# Supplementary Note: Side-Chain Replacements in a Minibinder Against Complement C1q-like Protein 4

The most distinctive feature of this site is a phenylalanine on an exposed strand near the start of the target chain, with a second phenylalanine two residues before it. The target is complement C1q-like protein 4 from *Sparus aurata*, and the sequence shown may be only one domain of it. The binder is a 65-residue minibinder with two helices followed by a strand.

Both the structures and every effect on binding described here are computed by a structure prediction model; nothing is measured.

Target sequence: MIMFYFMVDKVMFTAVAAQGGNFGPFPTNRTLKFDTIITNVGGGYDNTSGEFTAPLTGVYYFTFSYEAKEDNKSGLSLMKNSSVIVKGADNNKKGEYLTDNGGNSAILQLQSGDKVSVQLPANHCVWTADNTTSFSGFLIAK

Starting binder sequence: SPFLAGLSEAERWAALIEELQALADEANRTGKMSLAEVRAEAERLMREYGFTEKSNYSFEVKEVN

The predicted pose of the binder on its target:
Amino acid sequence: MIMFYFMVDKVMFTAVAAQGGNFGPFPTNRTLKFDTIITNVGGGYDNTSGEFTAPLTGVYYFTFSYEAKEDNKSGLSLMKNSSVIVKGADNNKKGEYLTDNGGNSAILQLQSGDKVSVQLPANHCVWTADNTTSFSGFLIAK
Amino acid sequence: SPFLAGLSEAERWAALIEELQALADEANRTGKMSLAEVRAEAERLMREYGFTEKSNYSFEVKEVN
């Protein structure tokens, strides 16, 4: 019996959070879903769960950026499975109308099936309009 | 090809997958194509759909027991 097997050589994504307005605050940690796909080659990012699943064991690059709004504690954590890897955090003063950006990046060795996501810590907010809050990653090496 | 005009890379790939699966089904049903002949036709279709050896999407084709 003759069978085809279909393969994807590249794994890379960029997504933005576009729910509109502030995301948060919540009394518990929450996964931020980057609901608007810019790129999702290899299909590793799931915008309904907010999780990237490594389809291949390898070394990956991840980065996130967010807009920090006045009057709110802002920040995000890059998660590998249930572990915090790196964080971006900002504290805006009450009544101050300054917009600022935060973010961070990591290079991670992953096993196939490992999950990477961006978590909003409890009592934090980020902005989810104008494409100012984004998450990207790609496979560097197998 | 005018058929492929305006299709994204993912849409072209999805259309190609359907055609390659139909090729395998016909080859298995008739027994009239060797593995080498199926592979050669699949490579021709890959190029027709705008994919090369350097494209993100690829295939393997094998006989299985």
């Amino acid at each position: 019996m003759i069978m085809f097997y279909f393969m994807v050589d590249k794994v890379m994504f960029t997504a933005v959070a576009a729910q509109g307005g502030n995301f948060g605050p919540f009394p518990t940690n929450r996964t931020l879903k980057f609901d608007t796909i810019i790129t999702n080659v290899g299909g590793g990012y799931d915008n309904t769960s907010g999780e990237f699943t490594a389809p291949l064991t390898g070394v990956y690059y991840f980065t996130f950026s967010y807009e920090a709004k006045e009057d709110n504690k802002s920040g995000l954590s890059l998660m590998k499975n249930s572990s915090v890897i790196v964080k971006g955090a900002d504290n805006n003063k009450k009544g101050e109308y300054l917009t600022d950006n935060g973010g961070n990046s990591a290079i991670l060795q992953l096993q196939s099936g490992d999950k990477v996501s961006v978590q909003l810590p409890a009592n934090h907010c980020v902005w989810t309009a104008d494409n100012t809050t984004s998450f990207s990653g790609f496979l560097i090496a197998k | 090809s005018p058929f492929l005009a305006g299709l994204s890379e993912a849409e072209r790939w999805a259309a190609l997958i359907e055609e390659l699966q139909a090729l395998a089904d016909e080859a298995n049903r008739t027994g009239k194509m060797s593995l080498a002949e199926v592979r050669a036709e699949a490579e021709r279709l890959m190029r027709e759909y705008g994919f090369t050896e350097k494209s993100n999407y690829s295939f393997e084709v094998k006989e299985v027991n």

The two target aromatics are Phe6 and Phe4. In the starting model, binder helix 1 covers them with Trp13, Ile17, Leu20, Leu23 and Ala24, while Val38 and Ala42 of helix 2 reach Phe4. The binder strand, residues 57 to 64, lies along target residues Met1 to Val8. Backbone hydrogen bonds link binder Ser58, Glu60, Lys62 and Val64 to target Met7, Tyr5, Met3 and Met1, and binder Phe59 and Val61 add further cover over the phenylalanines. At the edges, binder Asn28 holds the backbone of target Ile2, and binder Asn56 meets target Asp9 and Lys10.

Each candidate below carries one or two replacements made on the parent, meaning the best design so far. A candidate becomes the new parent only if it is predicted to bind better.

## 1. S34T

When S34T is introduced, the predicted complex with the target is about the same, and the parent stays. Binder residue 34 sits in the loop between the helices, at the fringe of target Ile2, and threonine touches that residue as lightly as serine did. Adding one methyl group to a small polar side chain probably matters little here. Elsewhere, binder Glu11 comes near target Glu51, a pairing of like charges.

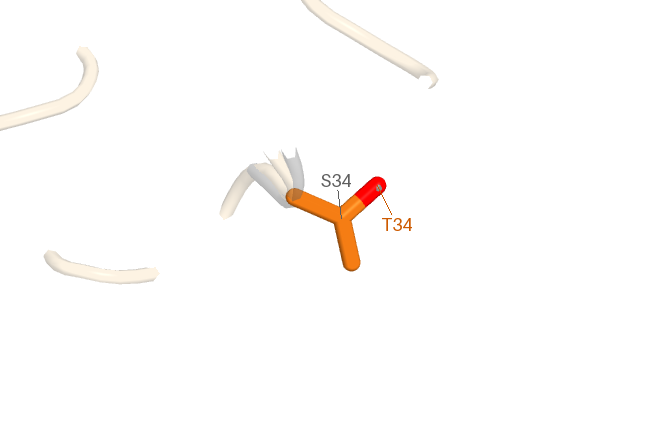
Close-up of S34T, with the old side chain in gray and the new one in orange; no target residue is close enough to be drawn. In every panel, a dashed line is a polar contact in that particular model; some don't hold up in repeat predictions, and the text doesn't count them.

## 2. L23F and L35I

Note re L23F with L35I: the pair is predicted to leave affinity for the target about as it is, so neither is carried forward. Leu23, on helix 1, rests against target Phe4 in the parent, and Phe23 keeps no steady contact. Residue 35, on helix 2, grazes target Ile2 as either leucine or isoleucine. All four side chains are hydrophobic, which may be why the exchange costs little, though the pair does not show what each does alone.

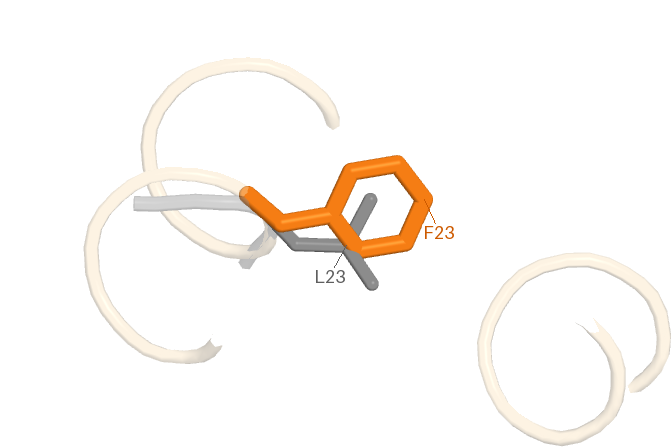
Close-up of L23F, old side chain gray and new one orange; no target residue is close enough to be drawn.

## 3. Y57F

Here Y57F keeps predicted binding about steady, and the parent keeps its tyrosine. Residue 57 opens the binder strand. Tyr57 rests on target Val8; Phe57 does too, and also reaches target Gly42 and Pro55. The parent's tyrosine makes no hydrogen bond to the target, so losing its hydroxyl plausibly costs little in this setting.

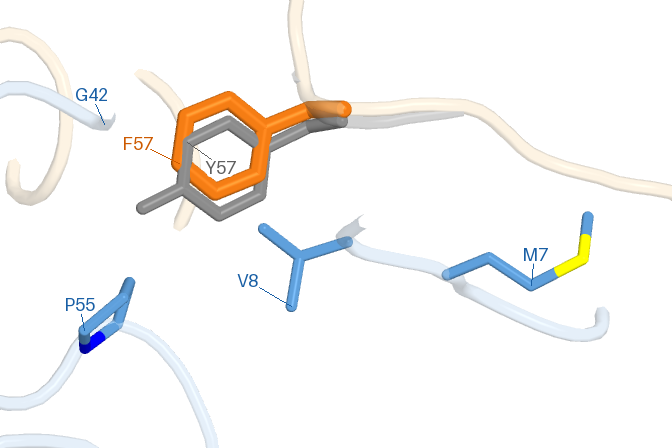
Close-up of Y57F beside target residues Met7, Val8, Gly42 and Pro55.

## 4. W13F

The predicted affinity of the W13F variant, set against the parent, comes out far ahead, and Phe13 is carried forward. Residue 13 is on helix 1, facing target Phe6. Tryptophan and phenylalanine both pack against that ring, so the listed contacts do not explain the large gain. One inference is that a smaller aromatic suits the space better while keeping the ring-to-ring contact.

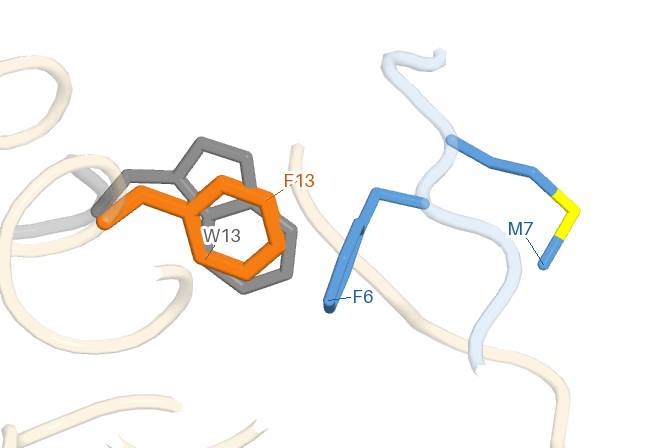
Close-up of W13F beside target residues Phe6 and Met7.

## 5. F59R and E63V

Carrying F59R and E63V, the binder is predicted to bind far worse than the parent, which stays. Phe59, on the strand, covers both target Phe4 and Phe6; Glu63, near the strand's end, only brushes target Met1 and Ile2. The model finds no dependable placement for the variant. Putting a charged arginine where an aromatic covered two phenylalanines is a likely contributor, but the replacements were not separated.

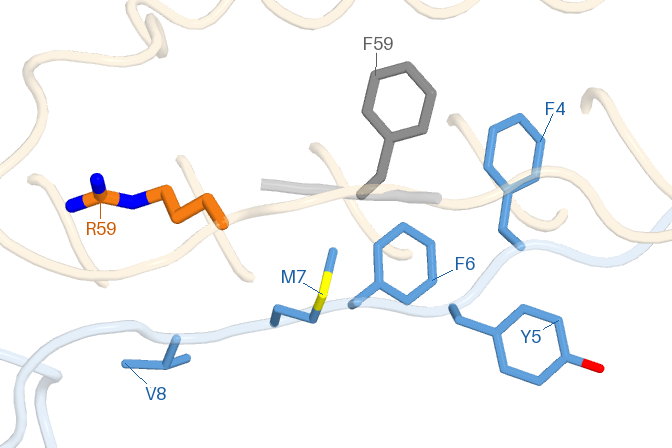
Close-up of F59R beside target residues Phe4, Tyr5, Phe6, Met7 and Val8.

## 6. A24L

Variant A24L is annotated as strongly affinity-lowering by prediction, and Ala24 is kept. This helix 1 residue sits directly against target Phe4. Leucine is also hydrophobic, so polarity is not the issue; its extra bulk probably does not fit where alanine did. The model gives no trustworthy pose in which to see the new side chain's contacts.

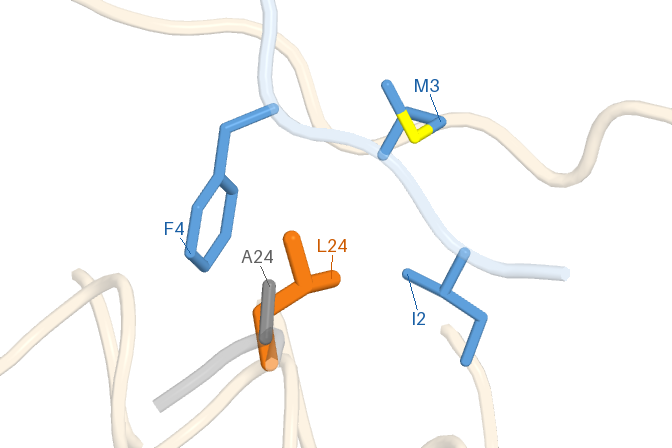
Close-up of A24L beside target residues Ile2, Met3 and Phe4.

## 7. L20V and N56T

When L20V and N56T are introduced, the predicted complex with the target is far weaker, and both are dropped. Leu20, on helix 1, spans target Phe4 and Phe6. Asn56, in the loop before the strand, shares a backbone hydrogen bond with target Asp9, and its side chain bonds to the backbone of target Lys10. Valine is shorter than leucine, and threonine lacks asparagine's amide. Either loss could matter, and the pair cannot say which.

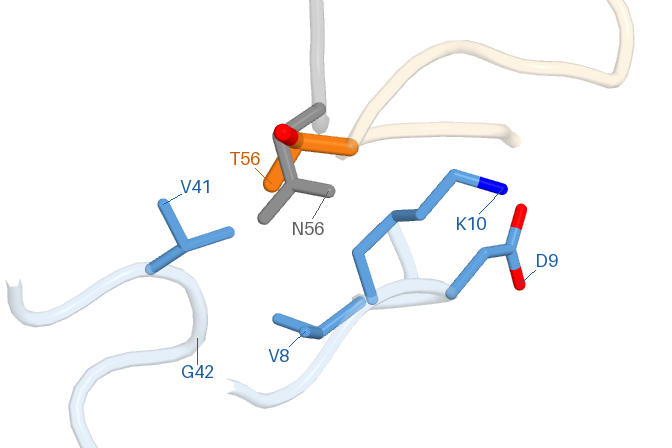
Close-up of N56T beside target residues Val8, Asp9, Lys10, Val41 and Gly42.

## 8. Q21N and K32E

Note re Q21N with K32E: together they are predicted to improve affinity for the target, and both are carried forward. On helix 1, Gln21 only grazed target Phe6, whereas the shorter Asn21 packs against it. Residue 32, in the loop between the helices, has no steady target contact as lysine or glutamate. Binder Ala10 also gains a backbone hydrogen bond with target Gly43 and contacts with Thr53 and Pro55, while binder Asn56 loses its packing on Lys10. The new contacts fit the gain, but it cannot be assigned to either replacement.

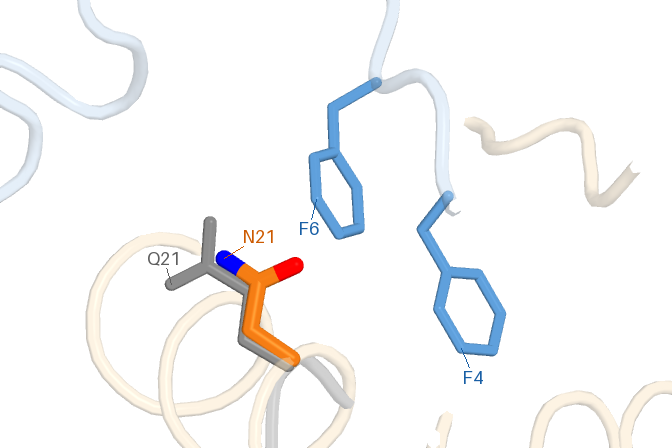
Close-up of Q21N beside target residues Phe4 and Phe6.

## 9. K54D

Here K54D raises predicted binding, and Asp54 is carried forward. Residue 54 lies in the loop leading to the strand and touches nothing on the target, either as lysine or as aspartate. The one recorded gain is nearby, where binder Tyr57 now also packs on target Leu56. That may contribute, but the contacts do not explain how reversing the charge brings it about.

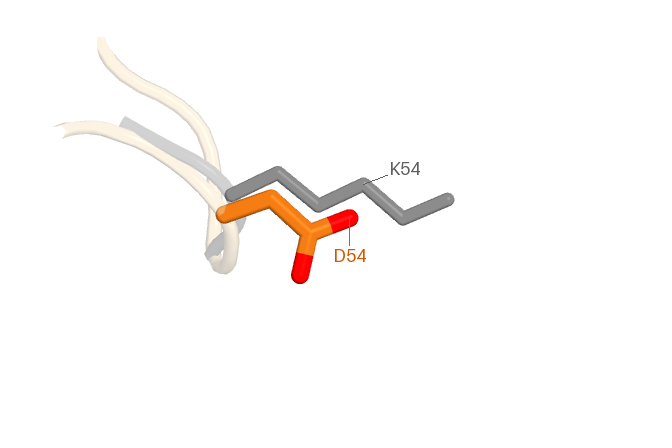
Close-up of K54D; no target residue is close enough to be drawn.

## 10. N28W

The predicted affinity of the N28W variant, set against the parent, comes out far behind, so Asn28 stays. Near the end of helix 1, Asn28 packs on target Met1 and Ile2 and its side chain hydrogen-bonds to the backbone of Ile2. Tryptophan is far larger and lacks the amide group, so it probably neither fits the space nor replaces that bond. No reliable pose emerges.

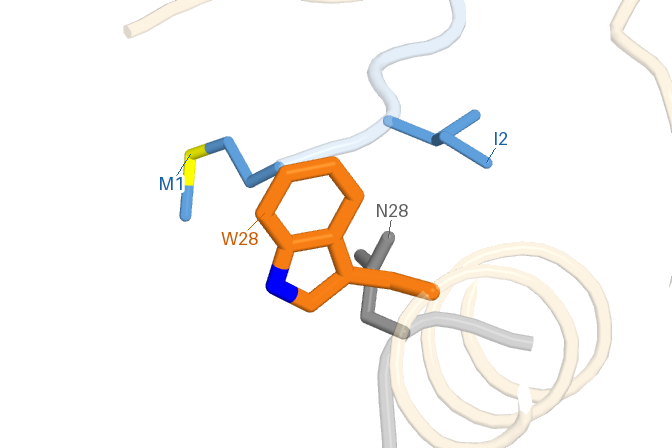
Close-up of N28W beside target residues Met1 and Ile2.

## 11. K62R

Carrying K62R, the binder is predicted to bind about like the parent, which is left unchanged. Residue 62 is on the strand, sharing a backbone hydrogen bond with target Met3 and packing on Tyr5. Arginine preserves both contacts. The two side chains are long and positively charged, which fits the small effect.

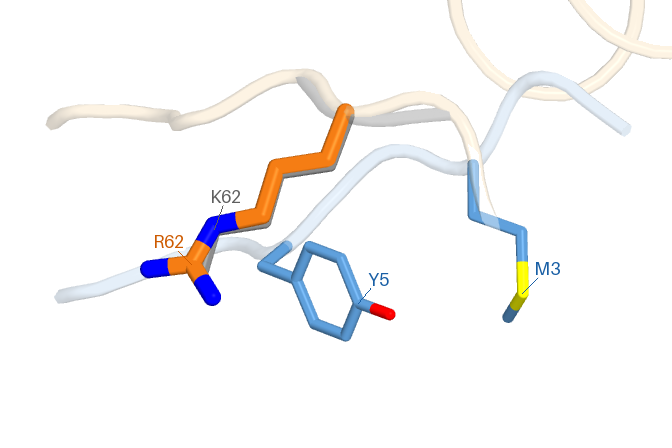
Close-up of K62R beside target residues Met3 and Tyr5.

## 12. E11D and A42V

Variant E11D with A42V is annotated as strongly affinity-lowering by prediction, and neither is kept. On helix 1, Glu11 forms a salt bridge with target Lys115 and packs on Thr53, despite lying near the like-charged Asp46. Ala42, on helix 2, packs on target Phe4. Aspartate keeps the charge but is shorter, and valine is bulkier than alanine. Either change might disturb its contact; the pair leaves the cause open.

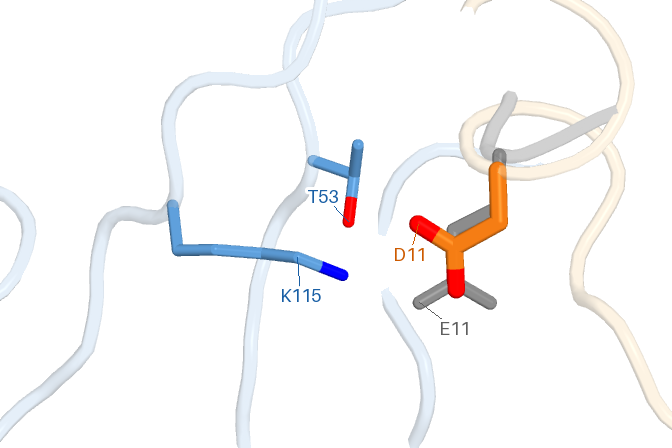
Close-up of E11D beside target residues Thr53 and Lys115.

## 13. N56S and Y57M

When N56S and Y57M are introduced, the predicted complex with the target is far weaker, and the parent stands. In this parent, the Asn56 side chain hydrogen-bonds to the backbone of target Asp9 and Lys10. Tyr57 packs on Val8, Gly42, Pro55 and Leu56, and its side chain hydrogen-bonds to the backbone of Gly42. Serine is shorter than asparagine, and methionine has neither ring nor hydroxyl. Both changes plausibly hurt, in unknown proportion.

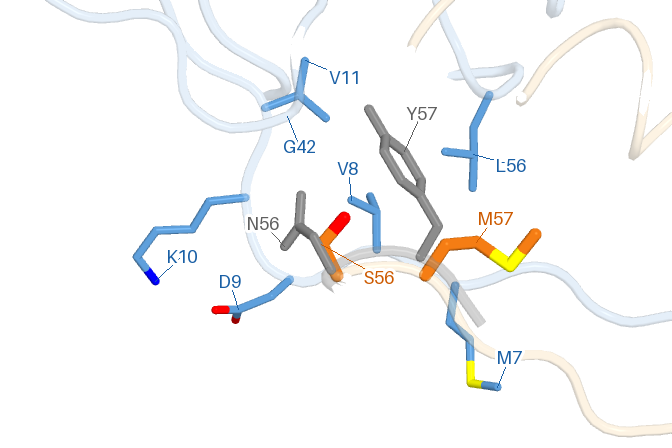
Close-up of N56S and Y57M beside target residues Met7, Val8, Asp9, Lys10, Val11, Gly42 and Leu56.

## 14. L20F and F59H

Note re L20F with F59H: the pair is predicted to weaken affinity for the target greatly, and it is not kept. Leu20 and Phe59 approach target Phe4 and Phe6 from the helix and the strand respectively. Phenylalanine is bulkier than leucine, while histidine is a more polar ring than phenylalanine. Either could upset this greasy cluster, but their effects are not separated.

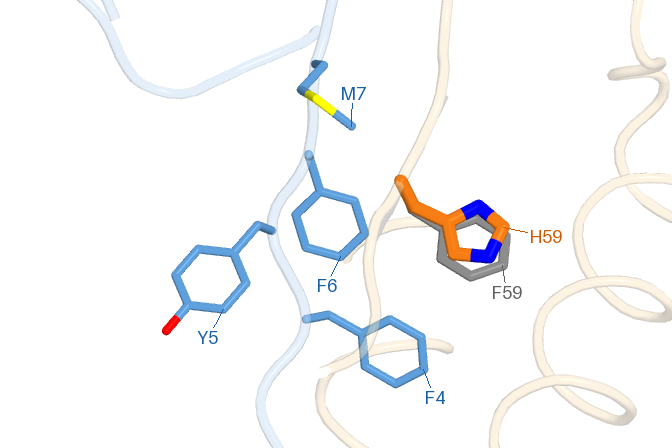
Close-up of F59H beside target residues Phe4, Tyr5, Phe6 and Met7.

## 15. A10Q and A42M

Here A10Q and A42M together lower predicted binding by a large margin, so both alanines stay. Gln10, near the start of helix 1, packs on target Gly43 but loses Ala10's backbone hydrogen bond to it and the contacts with Thr53 and Pro55. Binder Glu11 also loses its salt bridge with target Lys115. Met42 still packs on Phe4, and Asn56 gains packing on Asp9 and Lys10. The losses around residue 10 probably weigh most, possibly because glutamine is larger, though Met42 is not cleared.

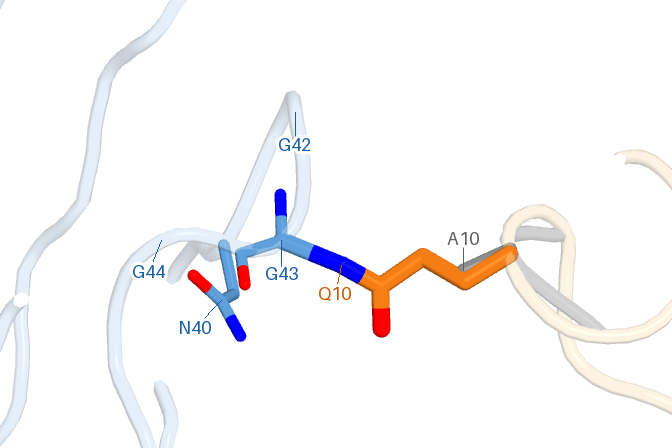
Close-up of A10Q beside target residues Asn40, Gly42, Gly43 and Gly44.

## 16. Y57S

The predicted affinity of the Y57S variant, set against the parent, comes out far behind, and Tyr57 stays. This replacement is made alone, so the loss belongs to position 57. Serine retains a hydroxyl but has no ring, and is probably too small to cover target Val8, Pro55 and Leu56 as tyrosine does.

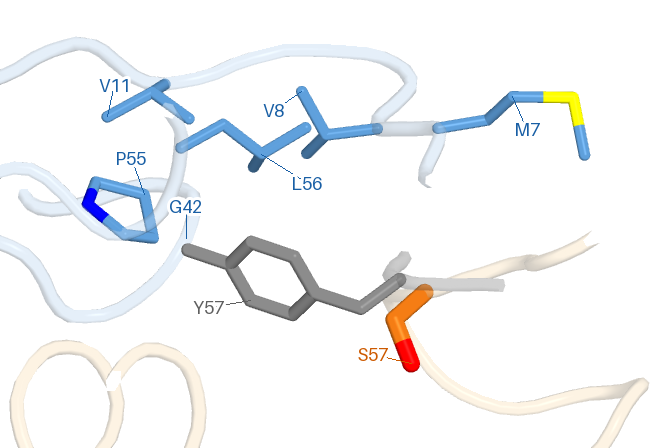
Close-up of Y57S beside target residues Met7, Val8, Val11, Gly42, Pro55 and Leu56.

## 17. S58I

Carrying S58I, the binder is predicted to bind far worse than the parent, which keeps its serine. The only listed contact of Ser58 is a backbone hydrogen bond with target Met7, which any amino acid but proline could in principle make. The contacts therefore do not explain the loss. Isoleucine's larger, greasier side chain may simply be unwelcome at this point on the strand.

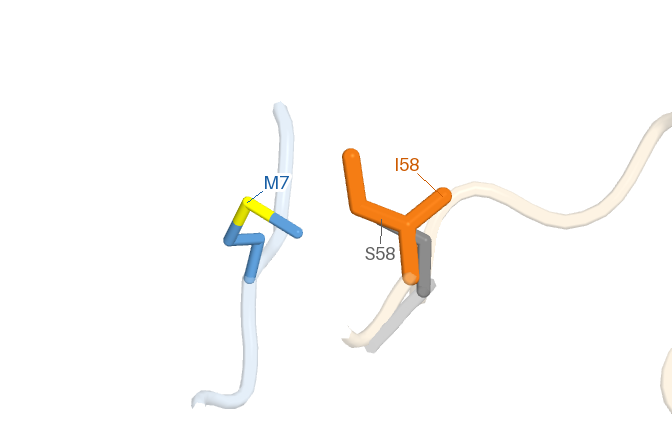
Close-up of S58I beside target residue Met7.

## 18. Y57F

Variant Y57F, now tested on a different parent, is annotated as strongly affinity-lowering by prediction, and Tyr57 remains. The same replacement made little difference in the starting design. There, Tyr57 touched only target Val8; here it also packs on Gly42, Pro55 and Leu56, and its side chain hydrogen-bonds to the backbone of Gly42. Phenylalanine cannot make that bond, which probably explains why the hydroxyl now matters.

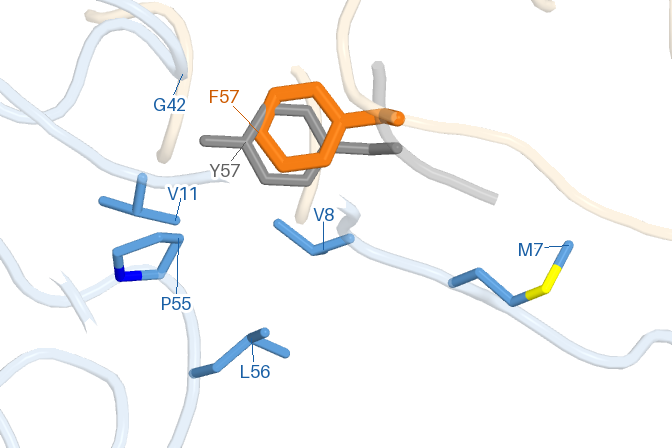
Close-up of Y57F beside target residues Met7, Val8, Val11, Gly42, Pro55 and Leu56.

## The final design

The overall best design is the parent left after the last candidate. It carries W13F, Q21N, K32E and K54D, and its predicted binding is far better than that of the starting design.

Final binder sequence: SPFLAGLSEAERFAALIEELNALADEANRTGEMSLAEVRAEAERLMREYGFTEDSNYSFEVKEVN

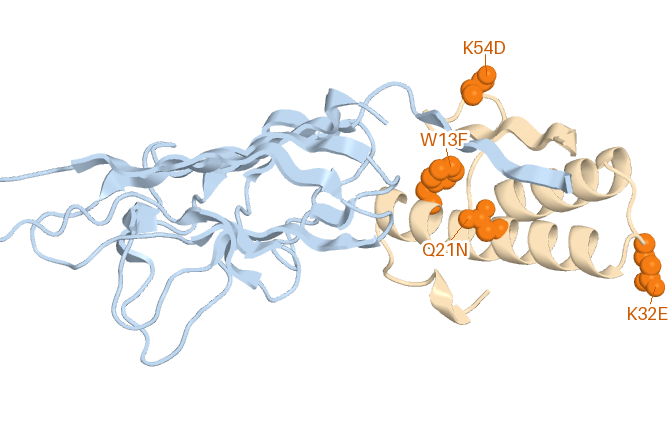
The whole final complex, with the target in pale blue, the binder in pale orange, and the side chains that differ from the start as orange spheres.

## What this target wants from a binder

The predictions favor a hydrophobic cover over target Phe4 and Phe6, with each side chain sized to its place. Phenylalanine at binder position 13 is preferred to tryptophan, and alanine at 24 to leucine. Leucine at 20, phenylalanine at 59 and alanine at 42 are the safer choices, although their alternatives were tried only in pairs. Position 23 looks more tolerant, again on paired evidence.

Along the strand, the backbone pairing with Met1 to Met7 is worth preserving. Position 62 accepts lysine or arginine, while position 58 favors serine over isoleucine.

At the edges, polar side chains that reach the target's backbone appear valuable: asparagine at 28, tyrosine at 57 and, less certainly, asparagine at 56. Position 57 also shows that a residue's worth depends on its surroundings, since its hydroxyl seems to matter only in the later parent. Small alanine at 10 and glutamate at 11, facing Lys115, are best kept, with the doubt that paired changes leave.

Loop residues without target contacts can still matter: aspartate at 54 is favored, and glutamate at 32 came with a gain it shares with Asn21. The predictions advise against extra bulk beside Phe4 or Ile2, charge in place of the aromatic at 59, and the loss of side chains that bond to the target's backbone.